Scientist: The target is an SsgA family sporulation/cell division regulator from Actinomycetes, with this sequence: MSHEEEFGFAFEERYRPLLAVLGVRPSTCRLTLTDEVLRVRFGPWLVLSPRHNVTGAEPSGPFSPLKAIGVHVSLADGGLTFGSSTTQGVCICFRRSVSGSEPLGLLRHPALTVTVEDPARLIALLTSESRPACP

The starting nanobody, numbered sequentially along its chain, is: QVQLVESGGGLVQAGDSLRLSCAASGRTSDLIAMGWFRQAPGKERERVASITVEGGITDYADSVKGRFTISRDNAKRTLYLQMNTLKPEDTAVYYCAALDIYFRDYWGQGTQVTVSS

Predicted starting complex, target first:
Amino acid sequence: MSHEEEFGFAFEERYRPLLAVLGVRPSTCRLTLTDEVLRVRFGPWLVLSPRHNVTGAEPSGPFSPLKAIGVHVSLADGGLTFGSSTTQGVCICFRRSVSGSEPLGLLRHPALTVTVEDPARLIALLTSESRPACP
Amino acid sequence: QVQLVESGGGLVQAGDSLRLSCAASGRTSDLIAMGWFRQAPGKERERVASITVEGGITDYADSVKGRFTISRDNAKRTLYLQMNTLKPEDTAVYYCAALDIYFRDYWGQGTQVTVSS
């Protein structure tokens, strides 16, 4: 039987109007973690990964709003950010890169940063299996 | 607009190699990623390989990893797929695809690859 853990996203009030234009609201953002699957919904964006594909998780932040609020792709290393606040987040690393920033899956991401509520709990859950840390 | 034209498909025997080309024309300066998809009869279209325009970051479907190589010649605006150790299950129509900075997608007409045993 799978255990299910659920995380909402932490929203800074001053960015809610901008995020709402993107369809990103507290009610449309959720990270779900089971024994088998990591599912991250951020408005109309969705990242799915097998749980065993996660190699690590580390605290991240603070962030520049220009680099974090909304959906951002680092073209240097392919990192993807789903950001609803600038203060803190979790960088999740993957063995096999994930898609989810666009419908074709042509952009692949070795890491996903999420500004979830309770980042310490998420990190503890994702690092309970010893693995190499994010690069 | 961006136009994509594939070439290099054909009929080969299992174990052979084949190189596909995709020539891109038009407003290619806005492209951020390109890739190859394939569709066998009666199957869903699947991504085979992708490459980012900046950084050249590649990714491959598990079924082709180690056998296929995607590459891009920026000067010629040409995308390549080197297909080695071909298998009958690689038989499909192969499509070149591209994504621009506005997340618009562009597709070629497809080129048939047939691998006989």
């Amino acid at each position: 039987m799978s255990h299910e853990e659920e995380f909402g996203f932490a929203f800074e009030e001053r960015y809610r109007p901008l995020l709402a234009v993107l369809g990103v609201r507290p009610s449309t953002c959720r990270l779900t973690l089971t024994d088998e699957v990591l599912r991250v919904r951020f408005g109309p964006w969705l990242v799915l990964s097998p749980r065993h594909n996660v190699t690590g998780a580390e605290p991240s932040g603070p962030f520049s709003p220009l680099k974090a609020i909304g959906v951002h792709v680092s073209l240097a290393d392919g990192g993807l950010t789903f950001g609803s606040s600038t203060t803190q987040g979790v960088c999740i690393c993957f063995r096999r890169s994930v898609s989810g920033s666009e419908p074709l899956g042509l952009l692949r991401h070795p890491a996903l940063t999420v500004t979830v509520e309770d980042p310490a709990r998420l990190i503890a859950l994702l690092t309970s299996e010893s693995r190499p840390a994010c690069p | 607009q961006v136009q994509l034209v594939e070439s290099g498909g054909g009929l080969v025997q299992a174990g052979d190699s084949l190189r596909l080309s995709c020539a891109a024309s038009g407003r290619t300066s806005d492209l951020i990623a390109m890739g190859w998809f394939r569709q066998a009869p009666g199957k869903e279209r699947e991504r085979v390989a992708s490459i980012t325009v900046e950084g050249g970051i590649t990714d491959y479907a598990d079924s082709v990893k180690g056998r296929f190589t995607i590459s891009r010649d920026n000067a010629k605006r040409t995308l390549y797929l080197q297909m080695n150790t071909l298998k009958p299950e690689d038989t499909a129509v192969y499509y070149c695809a591209a994504l621009d900075i506005y997340f618009r997608d562009y597709w070629g007409q497809g080129t048939q690859v047939t691998v006989s045993s």

Colleague: The structures and outcomes here are predicted by a model rather than measured, and real binding may differ.

Scientist: In the first trial, what's D59E likely to do to the nanobody's binding?

Colleague: Likely diminish it. D59, in CDR2, forms a salt bridge with the target's R108 and a hydrogen bond with its S97. Glutamate keeps the charge but reaches one carbon farther, and the model can no longer place the binder reliably. That suggests the acid's position matters as well as its charge. We keep D59.

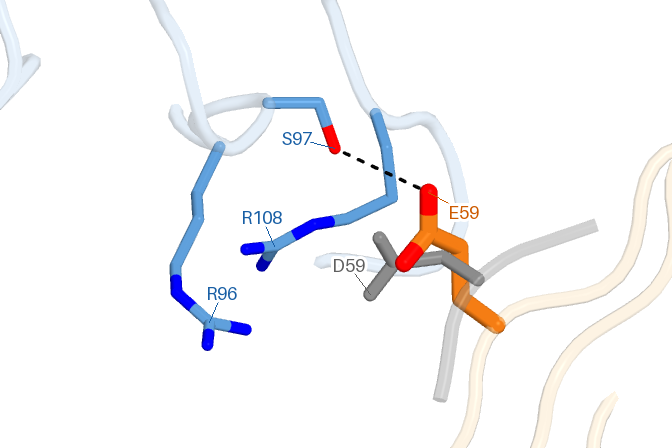
D59E near target residues R96, S97 and R108, with the old side chain in gray, the new one in orange and the target's residues in blue. Dashes in these pictures mark polar contacts in a single prediction; the discussion ignores those that don't recur across predictions.

Scientist: Evaluate S50W: better binder, worse binder, or equivalent?

Colleague: A much worse binder, by prediction. S50, also in CDR2, rests against the target's L106 and hydrogen-bonds to its backbone. With tryptophan, no dependable arrangement emerges. Its large ring system probably needs more room than this close approach allows, so serine stays.

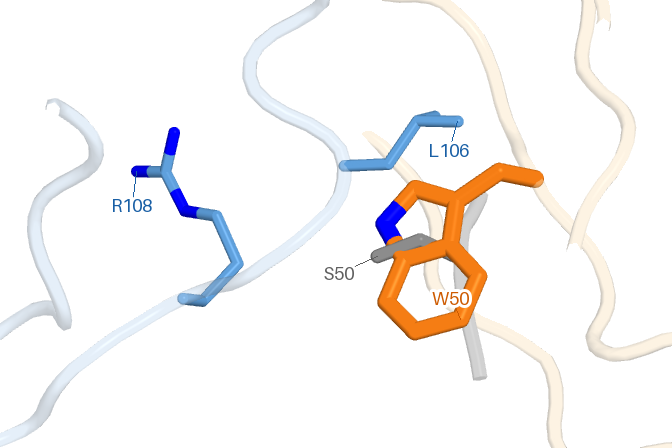
S50W with target residues L106 and R108.

Scientist: Indicate whether I101G raises, lowers, or preserves binding to the target.

Colleague: It's predicted to preserve it, more or less. Neither isoleucine nor glycine at this CDR3 position keeps in contact with the target, so removing the side chain seems to cost little. With nothing gained, I101 remains.

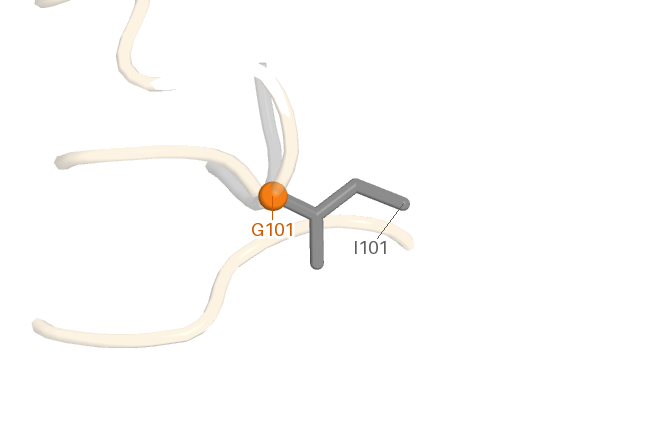
I101G, with no target residue close enough to be drawn.

Scientist: Rate D105L as a modification to the binder.

Colleague: Very harmful to binding, most likely. The binder's D105, in CDR3, lies against the target's L104. Leucine might seem a natural partner for another leucine, yet the predicted complex becomes uncertain. The contacts don't explain why, though aspartate may help shape its own loop. We leave it in place.

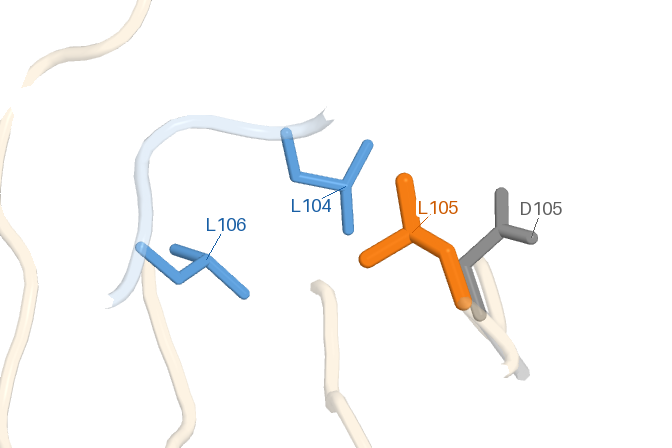
D105L with target residues L104 and L106, the variant laid onto the earlier design's pose.

Scientist: Is binding impaired by L31I and E54M together?

Colleague: Not at all; it's predicted to be enhanced. Position 31, in CDR1, has no consistent target contact with either side chain. Position 54, in CDR2, only grazes the target's L75 before and after. Methionine may suit that nonpolar neighbor better than a charged glutamate, but the contacts hardly change, and neither substitution can take the credit alone. Both enter the working design.

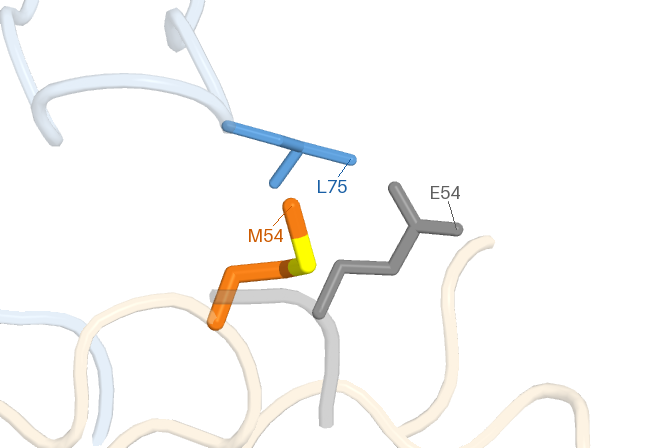
E54M beside the target's L75.

Scientist: What are I57Q and F103Y, made together, likely to do to binding?

Colleague: Likely diminish it. I57, in CDR2, brushes the target's D77, S97 and R108, whereas glutamine makes no lasting contact. F103, in CDR3, sits against the target's E102 and L107, and tyrosine retains only E102. The binder's I32 also loses L107. Weaker nonpolar packing around that leucine could be the cost, but we can't divide the blame between the substitutions. Neither is kept.

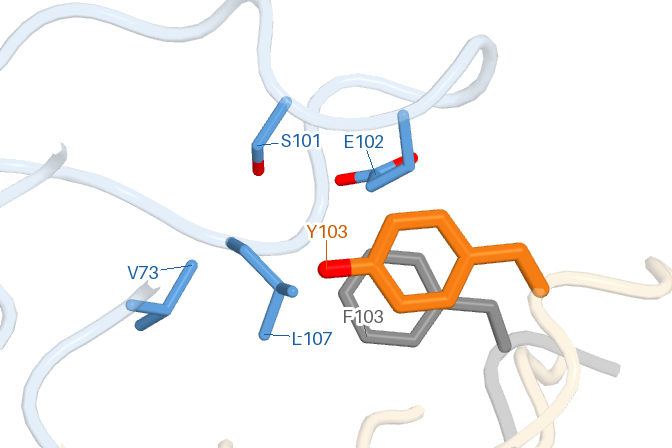
F103Y with target residues V73, S101, E102 and L107.

Scientist: Evaluate S50Y against the working design: better, worse, or equivalent?

Colleague: Far worse, the model predicts. Serine nestles against the target's L106, but with tyrosine the binder has no reliable placement. Tyrosine has a hydroxyl too, though at the far end of a ring. Taken with the tryptophan result, this points to a lack of space. We stay with S50.

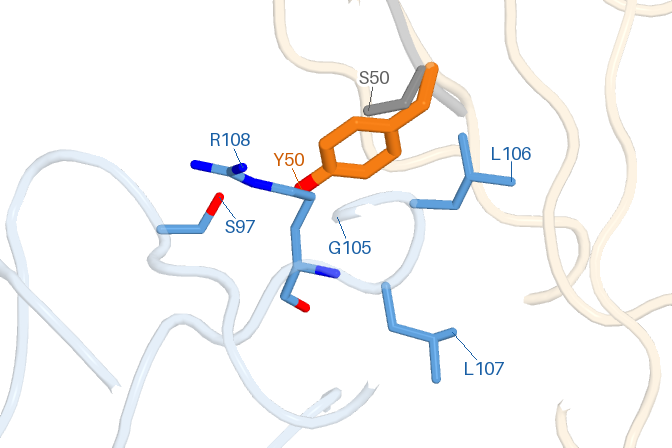
S50Y with target residues S97, G105, L106, L107 and R108, the variant laid onto the earlier design's pose.

Scientist: Does D59V raise, lower, or preserve binding?

Colleague: It's expected to lower it sharply. In the working design, D59 forms salt bridges with the target's R96 and R108. Valine is similarly compact but cannot pair with arginine, and the model loses confidence in the complex. A short side chain alone appears insufficient, so aspartate stays.

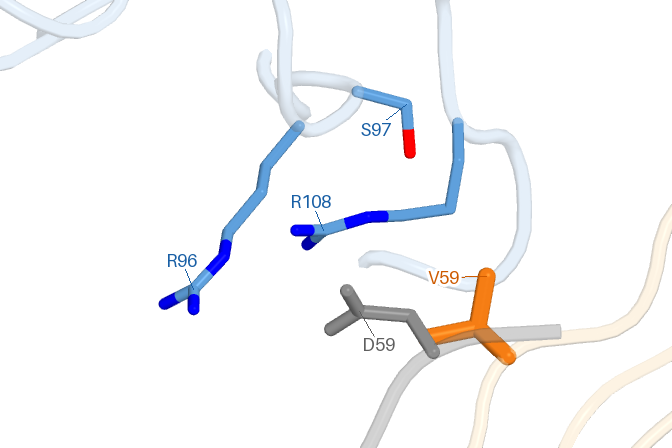
D59V with target residues R96, S97 and R108.

Scientist: How would you rate L99G?

Colleague: Harmful, most likely. L99, in CDR3, presses against the target's E102 and L107, while glycine only skims E102 and L104. The binder shifts: its I32 meets the target's E102, its R47 meets L106, and its T52 meets L107. R47 also moves away from the like-charged R108, but D59 loses its salt bridge and packing with that arginine. Leucine's bulk seems to hold the binder in register, and we retain it.

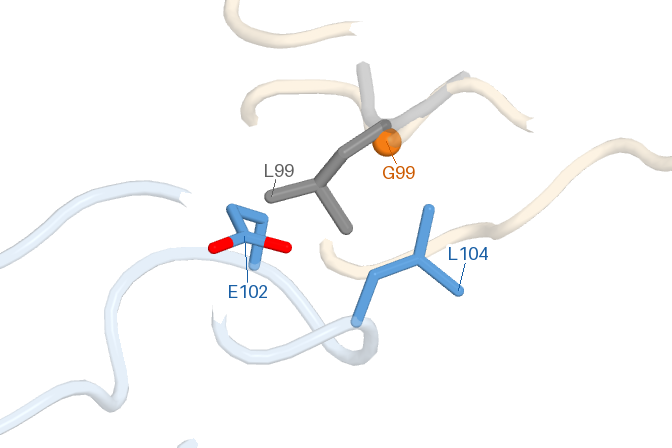
L99G with target residues E102 and L104, the old binder laid onto the new pose.

Scientist: Is binding impaired by G55T?

Colleague: Not at all; the prediction is a large enhancement. Glycine at this CDR2 position has no regular contact with the target, while threonine rests against the target's D77. Elsewhere, the binder's A33 gains contact with the target's L107, and its I57 with P110. A small polar side chain plausibly suits the acidic neighbor and helps seat the loop. T55 joins the working design.

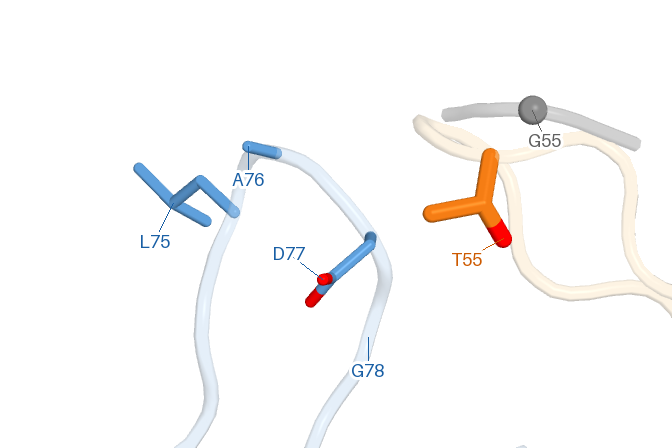
G55T with target residues L75, A76, D77 and G78.

Scientist: What's T52R likely to do to binding?

Colleague: Likely diminish it severely. T52, in CDR2, lightly touches the target's L106, L107 and R108. With arginine, the model finds no convincing fit. A long, positive side chain may both crowd that stretch and repel R108, so light contact needn't mean spare room. Threonine stays.

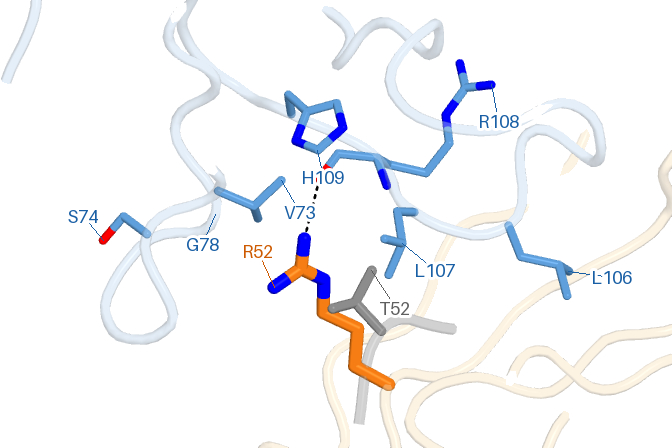
T52R with target residues V73, S74, G78, L106, L107, R108 and H109.

Scientist: Evaluate S50D combined with D105I: better binder, worse binder, or equivalent?

Colleague: A far worse binder in the prediction. The binder's S50 and D105 contact the target's L106 and L104, respectively, and the double variant can't be positioned with any certainty. A charge buried against L106 could be costly, and isoleucine at 105 may repeat leucine's trouble there. Either or both could be responsible, and neither is carried forward.

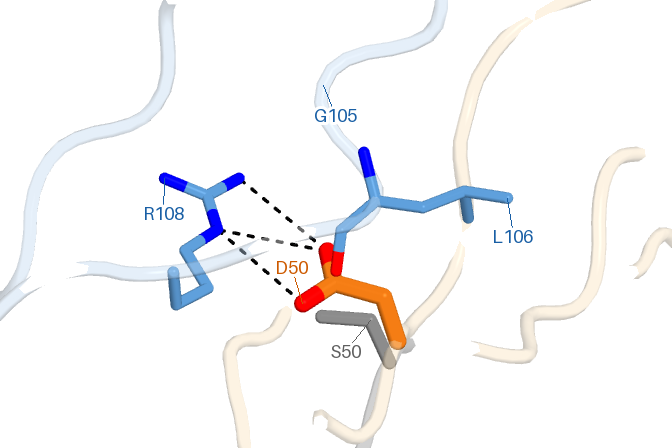
S50D with target residues G105, L106 and R108.

Scientist: Indicate whether D59G raises, lowers, or preserves binding.

Colleague: It lowers predicted binding greatly. The salt bridges to the target's R96 and R108 vanish, leaving glycine in faint contact with S97 and R108. The binder's R47 moves away from R96, meets the target's G105 and hydrogen-bonds to the backbone of L104, while its S50 bonds to the backbone of L106. These gains apparently can't replace the charge pairing, so we keep D59.

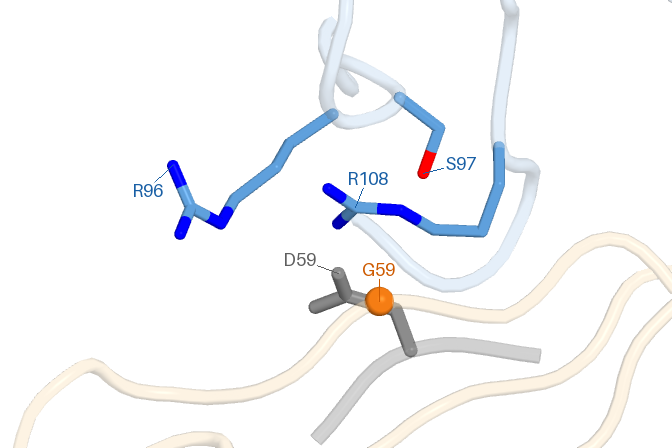
D59G with target residues R96, S97 and R108.

Scientist: Rate I57Y as a change to the working design.

Colleague: Very harmful, most likely. Isoleucine lies against the target's P110, and so does tyrosine. Aromatic rings often pair well with proline, and the contacts don't account for this drop. Keeping a contact is evidently no guarantee of keeping predicted binding. I57 remains.

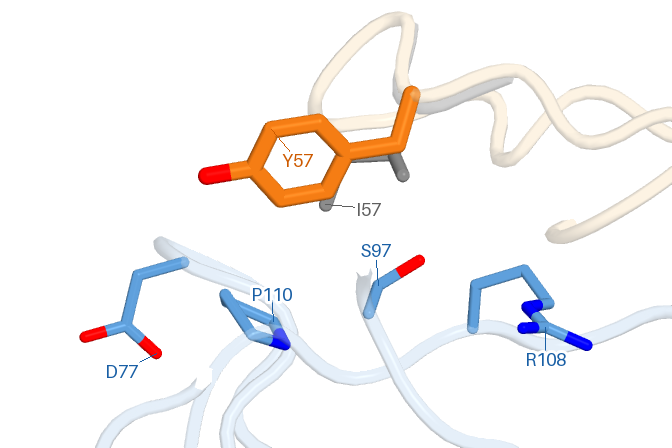
I57Y with target residues D77, S97, R108 and P110.

Scientist: Is binding impaired by D59Y?

Colleague: Yes, it's predicted to be badly impaired. Tyrosine still leans on the target's R108, but the salt bridges to R96 and R108 are gone. The binder's R47 and S50 gain the same contacts as with glycine, and its F37 loses the target's L104. Packing against arginine seems a poor replacement for a well-placed negative charge. We hold on to aspartate.

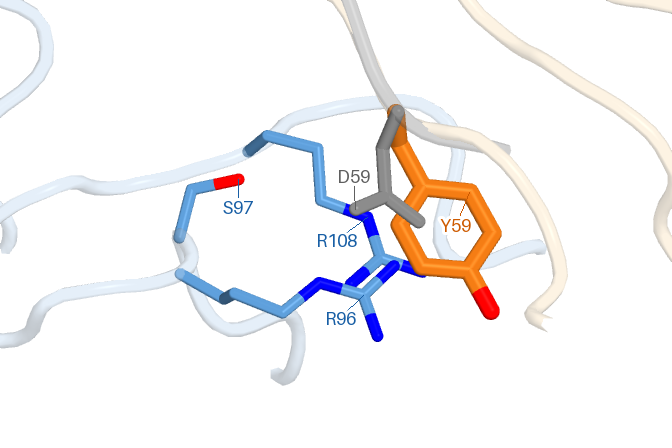
D59Y with target residues R96, S97 and R108.

Scientist: What's the pair T55Y and A97W likely to do to binding?

Colleague: Likely diminish it a great deal. The binder's T55 sits against the target's D77, and its A97, in CDR3, just reaches the target's L106. With large aromatics at both positions, the binder's placement becomes unreliable. Crowding is a reasonable guess, although this trial can't tell us at which site. Both substitutions are dropped.

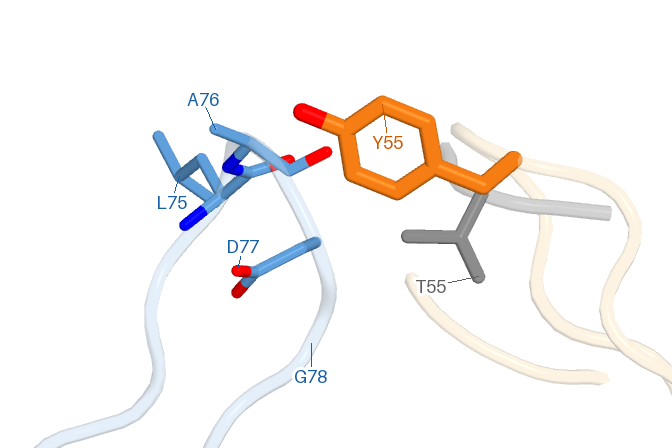
T55Y with target residues L75, A76, D77 and G78, the variant laid onto the earlier design's pose.

Scientist: Evaluate T55S: better binder, worse binder, or equivalent?

Colleague: A better binder, according to the model. Serine keeps the contact with the target's D77 while shedding threonine's methyl group. The target's L107 now meets the binder's T52 and loses its A33. The slimmer side chain may let CDR2 settle more comfortably while still offering a contact that glycine lacks. S55 goes into the working design.

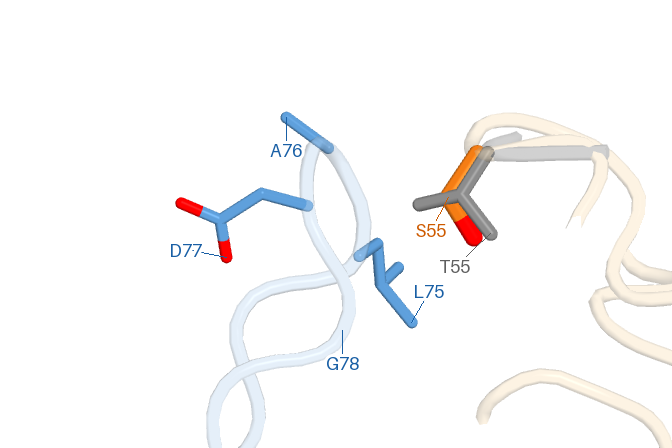
T55S with target residues L75, A76, D77 and G78.

Scientist: Which design comes out best overall?

Colleague: The one carrying L31I, E54M and G55S relative to the start. Its interface is modelled with confidence, and it's predicted to bind far better than the starting nanobody. Its sequence is: QVQLVESGGGLVQAGDSLRLSCAASGRTSDIIAMGWFRQAPGKERERVASITVMSGITDYADSVKGRFTISRDNAKRTLYLQMNTLKPEDTAVYYCAALDIYFRDYWGQGTQVTVSS

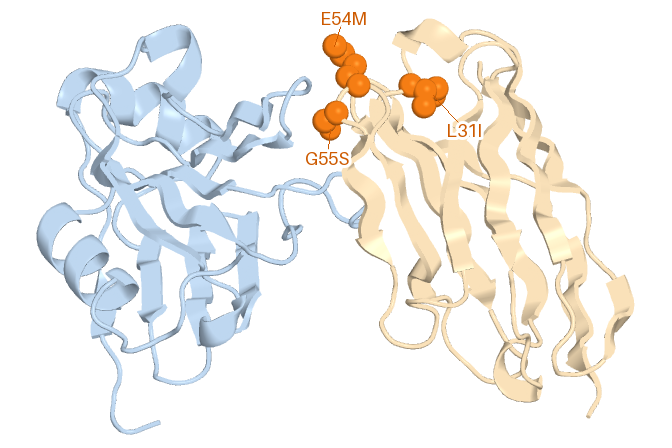
The whole final complex, with the target in pale blue, the binder in pale orange and the side chains that differ from the start as orange spheres.

Scientist: So what does this target want from a binder?

Colleague: The predictions favor close, largely nonpolar packing over the target's loop leucines. The binder's A33, F37 and S50 meet L106; its I32, T52, L99 and F103 meet L107; and its D105 and W107 meet L104. Within that patch, they favor a small serine at 50, threonine at 52, leucine's bulk at 99, and aspartate at 105 despite its nonpolar neighbor.

They also favor acids facing the target's arginines, which may offset the binder's nearby positive R47 and K65. The binder's D59 pairs with R96 and R108, and every replacement tried lowers predicted binding, even glutamate. Its D62 and the backbone of its Y60 also engage R96.

The clearest gains come at binder position 55, where a small hydroxyl-bearing side chain, preferably serine, meets the target's D77. Nearby, the binder's I57 suits P110, and its M54 rests on L75, though methionine's benefit is never separated from that of L31I. The changes to avoid, on these predictions, are aromatics at 50 or 57, arginine at 52, glycine at 99, a branched nonpolar residue at 105, and giving up aspartate at 59.